Researcher: The target is isochorismate-pyruvate lyase from unclassified Caldilineaceae: MPDPQNCKSLGEVRSEIDRLDRSLIAAISQRQEYVYAAAGFKRNEEQVHARERQRSMLAARRQWAEAEGVDPDLIESLFRKLVDHFIRAEMSVFSAKNSADQGDASSPTTTRAVAGGRSKSVDS

The starting design is a 69-residue minibinder: GLSIEEILEILRGLSPEDKVEVAEILFEIVDEMEENGPNATDEEYLDEIDDGRWIAYELAEDAIAEAAQ

Folding the sequences together gives this model.
Amino acid sequence: MPDPQNCKSLGEVRSEIDRLDRSLIAAISQRQEYVYAAAGFKRNEEQVHARERQRSMLAARRQWAEAEGVDPDLIESLFRKLVDHFIRAEMSVFSAKNSADQGDASSPTTTRAVAGGRSKSVDS
Amino acid sequence: GLSIEEILEILRGLSPEDKVEVAEILFEIVDEMEENGPNATDEEYLDEIDDGRWIAYELAEDAIAEAAQ
């Protein structure tokens, strides 16, 4: 495993940061694949209070942040932004599909779905 | 008032299109509250913003999943 103390140049340090950043982006993408898949099971699951579910999810991420030595407030903020962004993006796709059905125009924004075409958005 | 779960049960019977419309209205309201509210540090006010977002998230997810069937 690379260790920052063993890097021989600023270029090596930057390369490792780039690698980690690409891994973060890939994990976000894969996470959203599973979030979308979970929607297919949602109507068959035991009822859970919406606020309590949100609190439980965020509390777990805060705990994981503490274990890794990362500020839990920062991590909570990041996960709040992720959830908000992707739900609003899916709503925009849904609304654009309804407008396209009325306005007869294909939307080019529907292809952001991750592998498998799970989003069911109409291809442009 | 009504709990989030009570509100969601009332809204459960809406069509997917109506659920998304309600979610859009809720997002407009909570975004306005956050941007132009009287005091962004009021804990009760911030909780109301959070509740509204969560209701909008649940409605949007329900509508999208239902329409995908």

Where does it sit?

Modeller: Mainly through helices 2 and 3, it covers a largely helical site. The target offers basic residues, including K42, R43, R51, R80 and R88, a hydrophobic stretch at I87, M91 and F94, and a loop around H49. Every structure and effect on binding here is computed, not measured.

Researcher: What happens to affinity when F27→L + D47→E is introduced into the binder?

Modeller: Predicted affinity rises, and both swaps stay. The longer E47 reaches a salt bridge with target R51, where aspartate had no stable contact. L27 rests against target R88 and M91, as phenylalanine did. The new bridge may explain the gain, though neither swap appears alone.

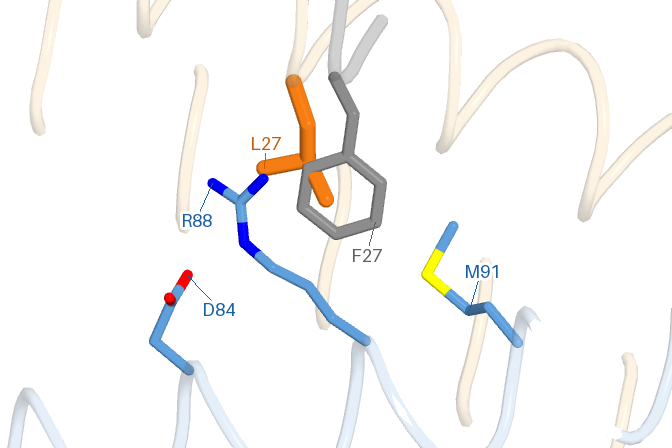
F27→L beside target D84, R88 and M91, with the old side chain gray, the new one orange and target residues blue. Throughout, dashed lines are the polar contacts of just the one model drawn; the discussion ignores those that don't recur across predictions.

Researcher: Before I put E17→K + E47→D + I64→A on the order sheet, does it hurt binding?

Modeller: Yes, predicted binding suffers badly, and the binder cannot be placed reliably. E17 lay against target F94 and N98, E47 paired with target R51, and I64 covered target E90 and F94. Disturbing them together may remove too much support.

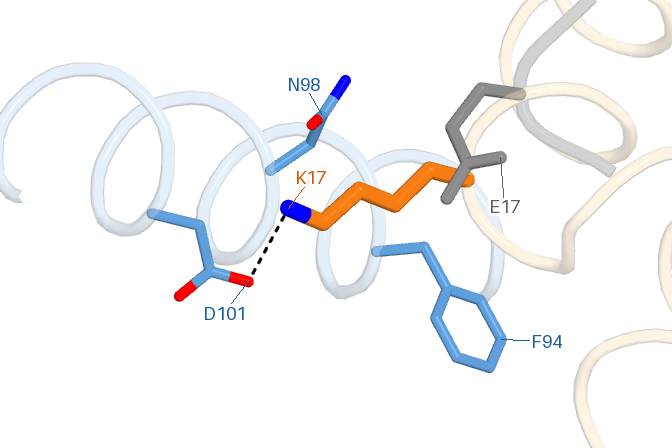
E17→K near target F94, N98 and D101.

Researcher: Does E5→D + V20→I + E24→R weaken the interaction?

Modeller: No, the modelled interaction tightens, making this the best design so far. The shorter D5 keeps contact with target H49 and adds hydrogen bonds to the target backbone at H49 and A50, plausibly anchoring helix 1. I20 retains target F94 but leaves M91, while R24 loses the hydrogen bond to target S95.

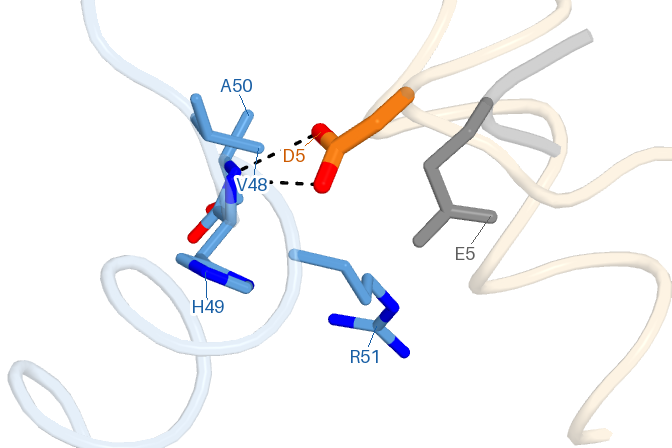
E5→D beside target V48, H49, A50 and R51.

Researcher: Does the D5→E + L27→F mutant bind more tightly than the best design so far?

Modeller: No, it is predicted to bind far less tightly. E5 loses the backbone hydrogen bonds, whereas F27 meets the same target residues as leucine. That points toward position 5 without isolating it.

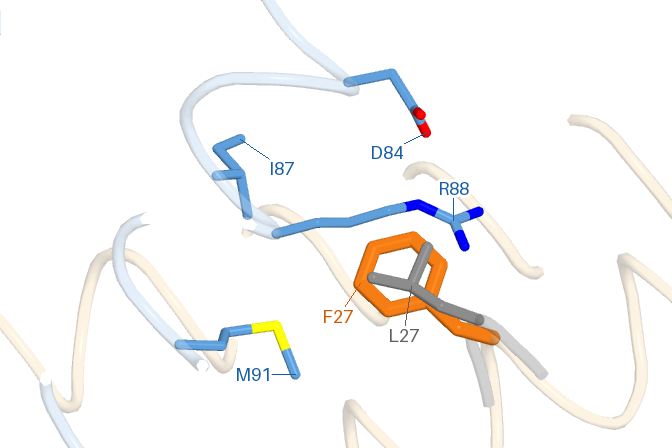
L27→F beside target D84, I87, R88 and M91.

Researcher: Would I4→W + D50→Y be a step backward?

Modeller: Yes, computed binding worsens sharply. W4 loses isoleucine's contact with target R51. D50 formed salt bridges with target R51 and R80, but uncharged tyrosine only leans on R80, probably a poor substitute for charge pairing.

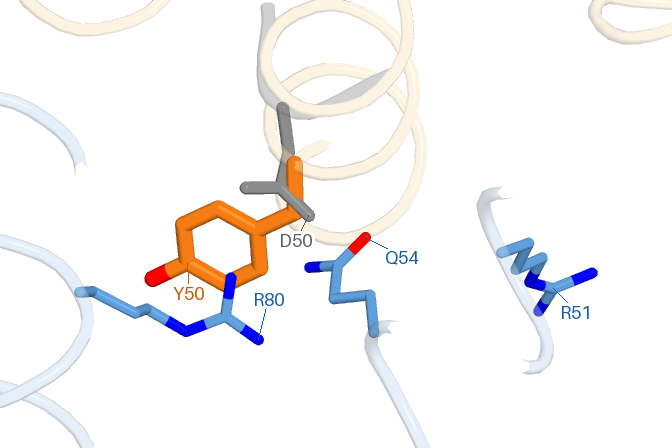
D50→Y beside target R51, Q54 and R80.

Researcher: What happens to affinity with P16→L + E21→R + Q69→N?

Modeller: Predicted affinity falls. L16 meets target F94 as proline did, position 21 still has no lasting contact, and N69 settles against target R43, which glutamine only grazed. These contacts don't explain the loss.

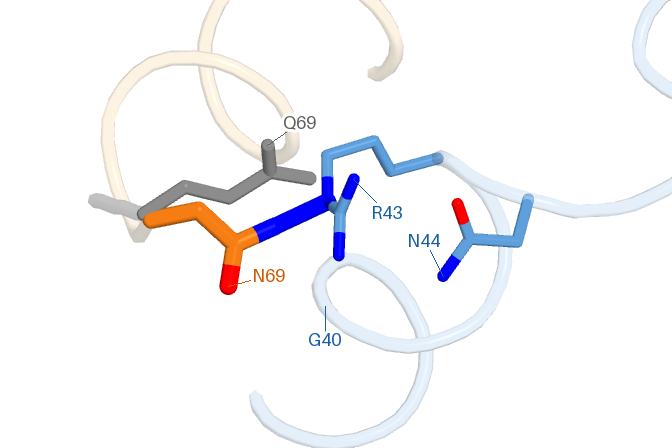
Q69→N near target G40, R43 and N44.

Researcher: Before I order D51→E + D62→E, does it hurt binding?

Modeller: Yes, modelled binding suffers, although the charges are unchanged. E51 still pairs with target R51, E62 loses a faint contact with target R43, and binder D5 loses its hydrogen bond to target A50. Side-chain length seems to matter too.

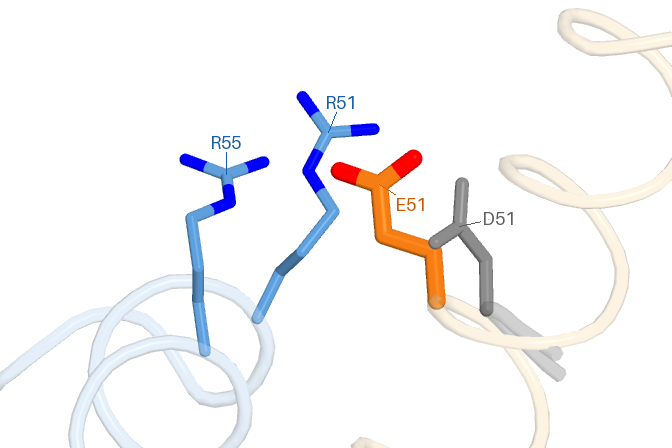
D51→E beside target R51 and R55.

Researcher: Does D5→E + L27→F + A65→E weaken the interaction?

Modeller: Yes, greatly, in the prediction. E5 touches target H49 without the backbone hydrogen bonds, and E65 keeps target A39 but loses R43. F27 adds contact with target I87, apparently too little to compensate.

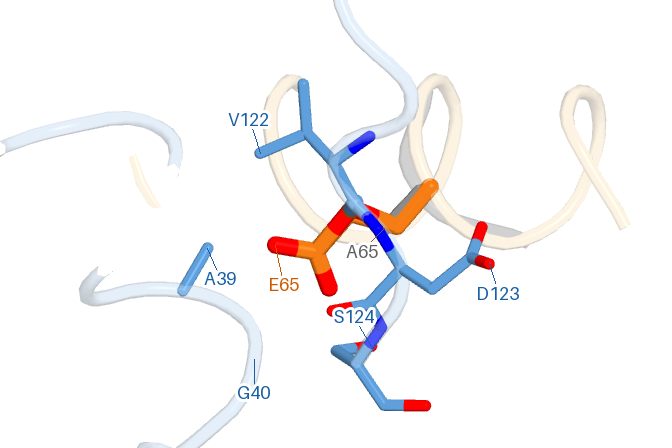
A65→E near target A39, G40 and D123, with the old binder laid onto the new pose.

Researcher: Does D50→E + D62→W + Q69→E bind more tightly than the best design so far?

Modeller: No, less tightly, as modelled. E50 holds target R80 but releases R51, suggesting that aspartate fits better between these arginines. W62 finds target Q47, and position 69 still only brushes target R43.

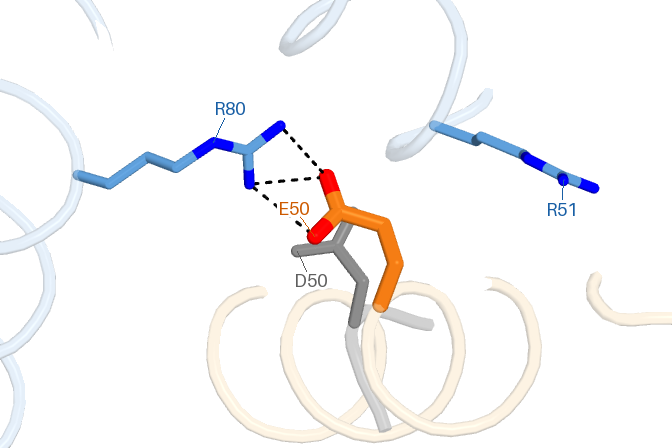
D50→E beside target R51 and R80.

Researcher: Would D5→E + L27→F + E61→D be a step backward?

Modeller: Yes, predicted binding worsens greatly. E5 merely skims the target loop, while F27 again adds target I87. The shorter D61 keeps the salt bridge to target K42 but loses I87. The first two swaps already fare badly together, so D61's effect is unclear.

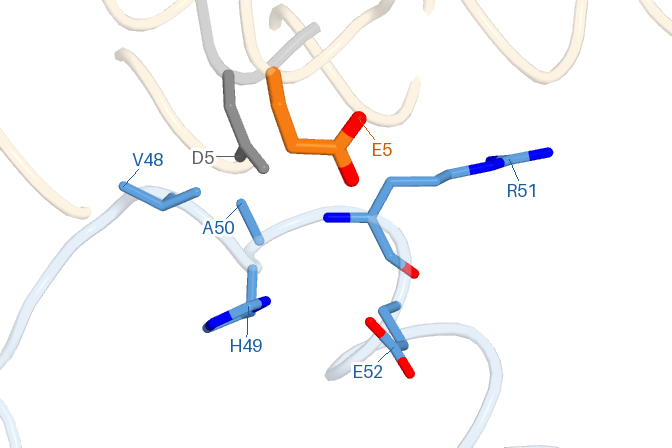
D5→E beside target V48, H49, A50, R51 and E52.

Researcher: What happens to affinity with D5→E + D62→L?

Modeller: Computed affinity falls. E5 bonds to the target backbone at A50 but no longer at H49, and L62 loses a light touch on target R43. Glutamate at position 5 now accompanies a loss without F27, strengthening the case for aspartate.

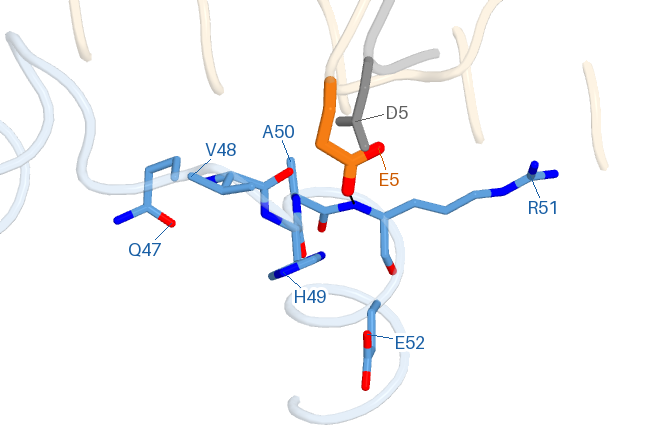
D5→E beside target residues Q47 through E52.

Researcher: Before I order I4→R + E58→I, does it hurt binding?

Modeller: Yes, binding is expected to suffer badly. R4 loses contact with target R51, perhaps through like-charge repulsion. I58 keeps contact with target A50 but removes an acid near target K42.

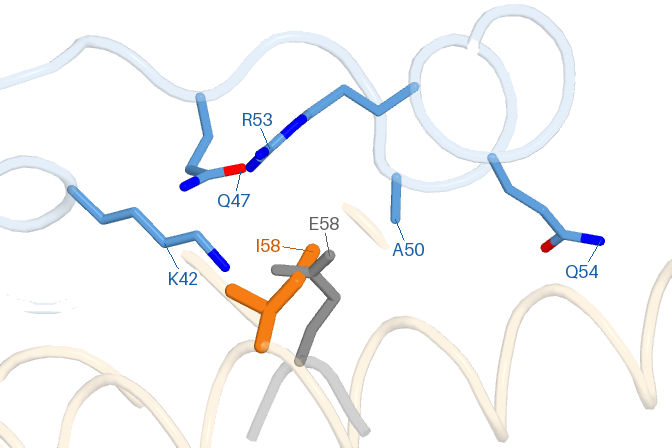
E58→I among target K42, Q47, A50, R53 and Q54.

Researcher: Does D5→Y + I20→W weaken the interaction?

Modeller: Yes, the predicted interaction is far weaker, with no trustworthy placement of the binder. Large rings may fit poorly where D5 bonded to the target backbone and I20 met target F94, but there are no new contacts to confirm that.

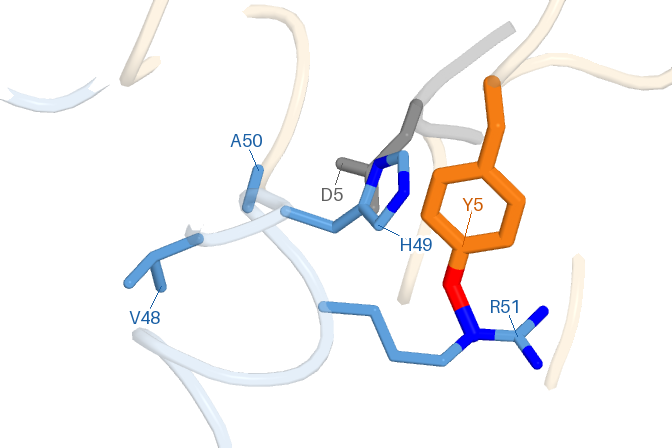
D5→Y near target V48, H49, A50 and R51.

Researcher: Does G13→K + V30→A + A65→W bind more tightly than the best design so far?

Modeller: Yes, more tightly by prediction, and all three carry forward. A65 touched target A39 and R43, and tryptophan's broad ring extends that coverage to target Y36 and G40. Positions 13 and 30 have no stable contact before or after, so W65 is the likeliest contributor, though it isn't isolated.

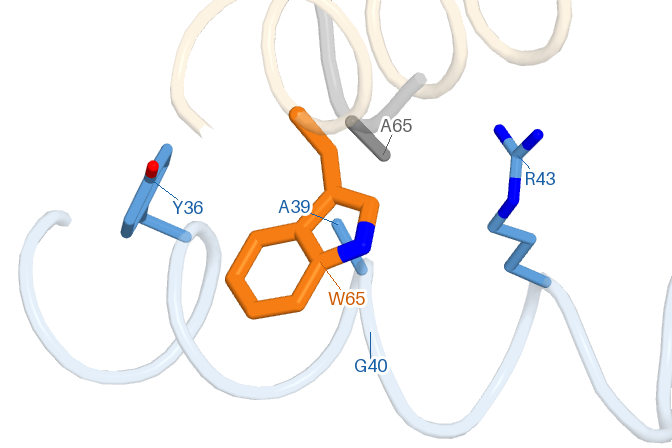
A65→W beside target Y36, A39, G40 and R43.

Researcher: Would A23→V + D62→Y be a step backward?

Modeller: Yes, modelled binding worsens. In the best design so far, D62 now forms a salt bridge with target R43, which tyrosine trades for glancing contacts. Binder E47 also loses its bridge to target R51, while V23 meets target M91 as alanine did.

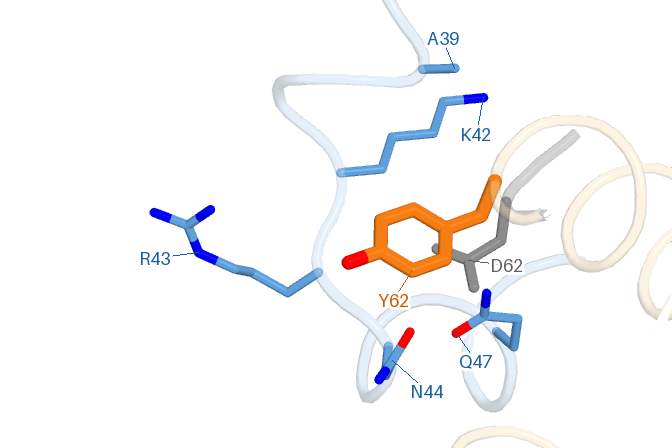
D62→Y near target A39, K42, R43, N44 and Q47.

Researcher: What happens to affinity with E17→Y + E47→Y + I64→F?

Modeller: Predicted affinity falls steeply. F64 spreads beyond target E90 to Y36, M91 and F94, and Y17 moves from target F94 to N98. Y47 replaces salt bridges to target R51 and R55 with a hydrogen bond to R55, and binder E58 and D62 lose bridges too. The added aromatic contact apparently cannot repay the lost charge pairing.

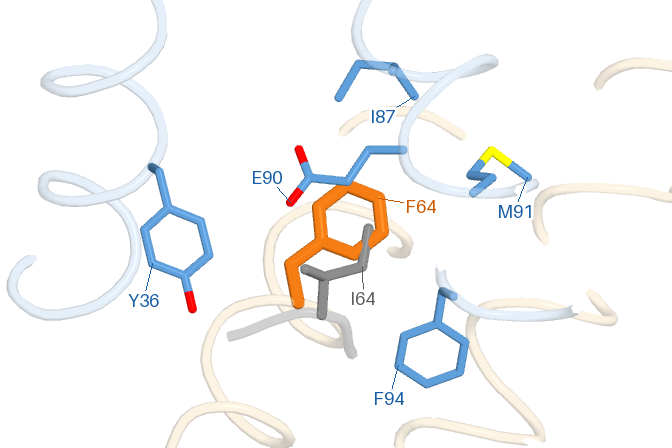
I64→F among target Y36, I87, E90, M91 and F94.

Researcher: Before I order I4→A + Q69→N, does it hurt binding?

Modeller: No, it is predicted to help, and both swaps stay. A4 nestles against target R51, which isoleucine by now only grazed, and binder D5 gains a hydrogen bond to that arginine's backbone. The smaller residue may allow a closer approach. N69 turns a faint contact with target Y36 into a hydrogen bond, so either swap could contribute.

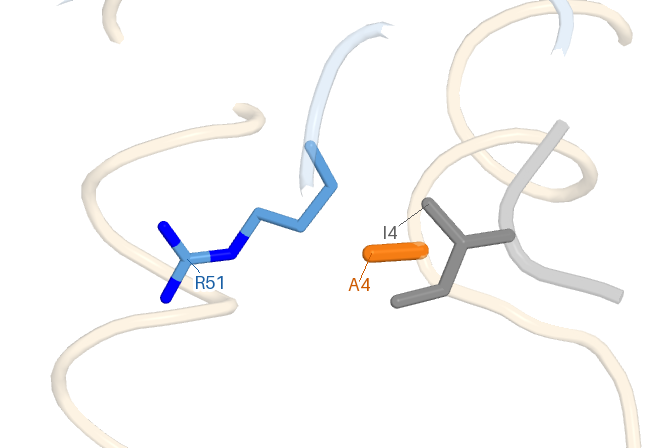
I4→A beside target R51.

Researcher: Does A4→P + A63→D weaken the interaction?

Modeller: Yes, the computed interaction weakens greatly, and the binder shifts. P4 scarcely reaches target R51, binder D5 loses its backbone bond there, and binder P16 leaves target F94. Proline may distort helix 1, while D63, though it only brushes target F94 as alanine did, puts charge near a hydrophobic ring.

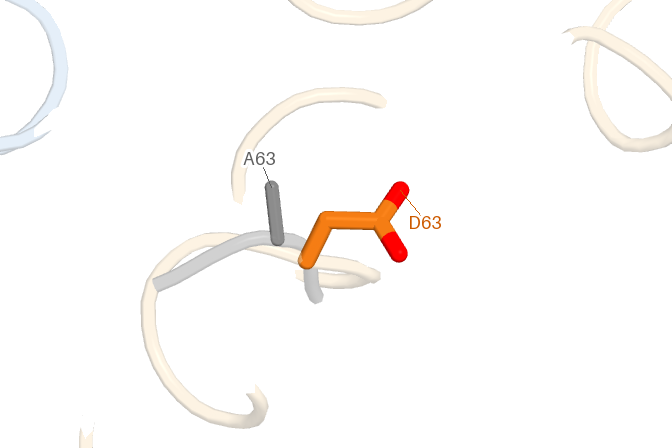
A63→D, with no target residue close enough to be drawn.

Researcher: Does R12→F + E47→D + D51→I bind more tightly than the best design so far?

Modeller: No, far less tightly in the prediction. I51 touches target R51 but cannot keep aspartate's salt bridges to target R51 and R55. D47 pairs with target R51 instead of R55, and binder D50 loses its bridge to R51, so the charge network seems to unravel. Position 12 has no stable contact either way.

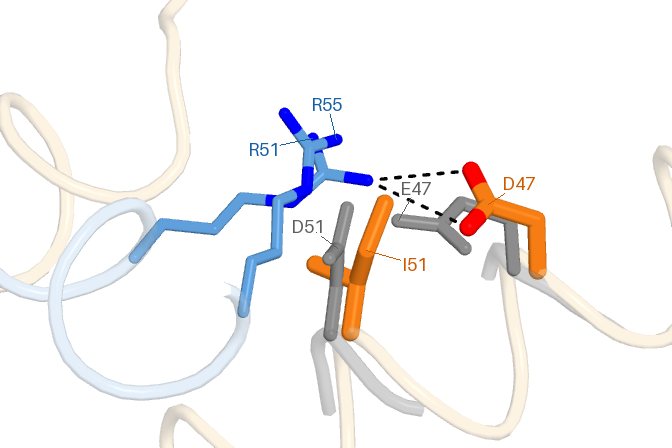
D51→I and E47→D beside target R51 and R55.

Researcher: Which design is best overall?

Modeller: The one carrying I4→A + E5→D + G13→K + V20→I + E24→R + F27→L + V30→A + D47→E + A65→W + Q69→N. It is predicted to bind far better than the start, with a confidently modelled interface. Its sequence is: GLSADEILEILRKLSPEDKIEVARILLEIADEMEENGPNATDEEYLEEIDDGRWIAYELAEDAIWEAAN

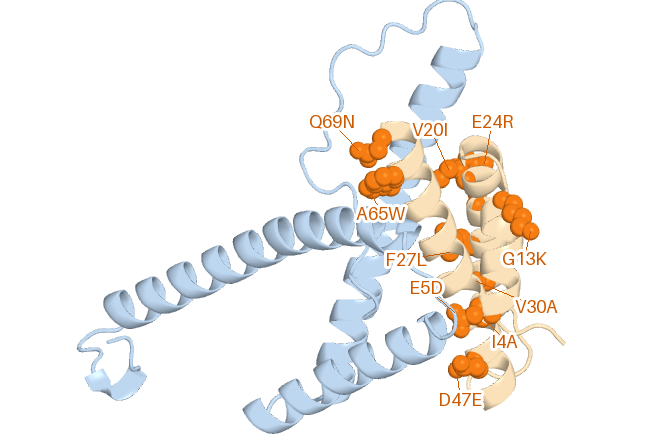
The final complex, with the target pale blue, the binder pale orange and side chains that differ from the start as orange spheres.

Researcher: What does this target want from a binder?

Modeller: The predictions favor an acidic helix 3. Binder E47, D50 and D51 engage the target's R51, R55 and R80, while E58 and E61 pair with target K42, and D62 with target R43. On helix 1, they favor a small A4 beside D5, whose short side chain bonds to the target backbone.

The favored design also covers the target's hydrophobic stretch: binder P16, I20 and A67 meet target F94, L27 and A60 meet target M91, and Y57 meets target I87. A broad ring at binder position 65 suits the target surface from Y36 to R43, with N69 bonding alongside.

Because the swaps come in groups, individual preferences are inferences. Still, the predictions argue against replacing the helix 3 acids with hydrophobic or aromatic residues, lengthening the aspartates at 5, 50 or 51, and putting tryptophan, arginine or proline at position 4.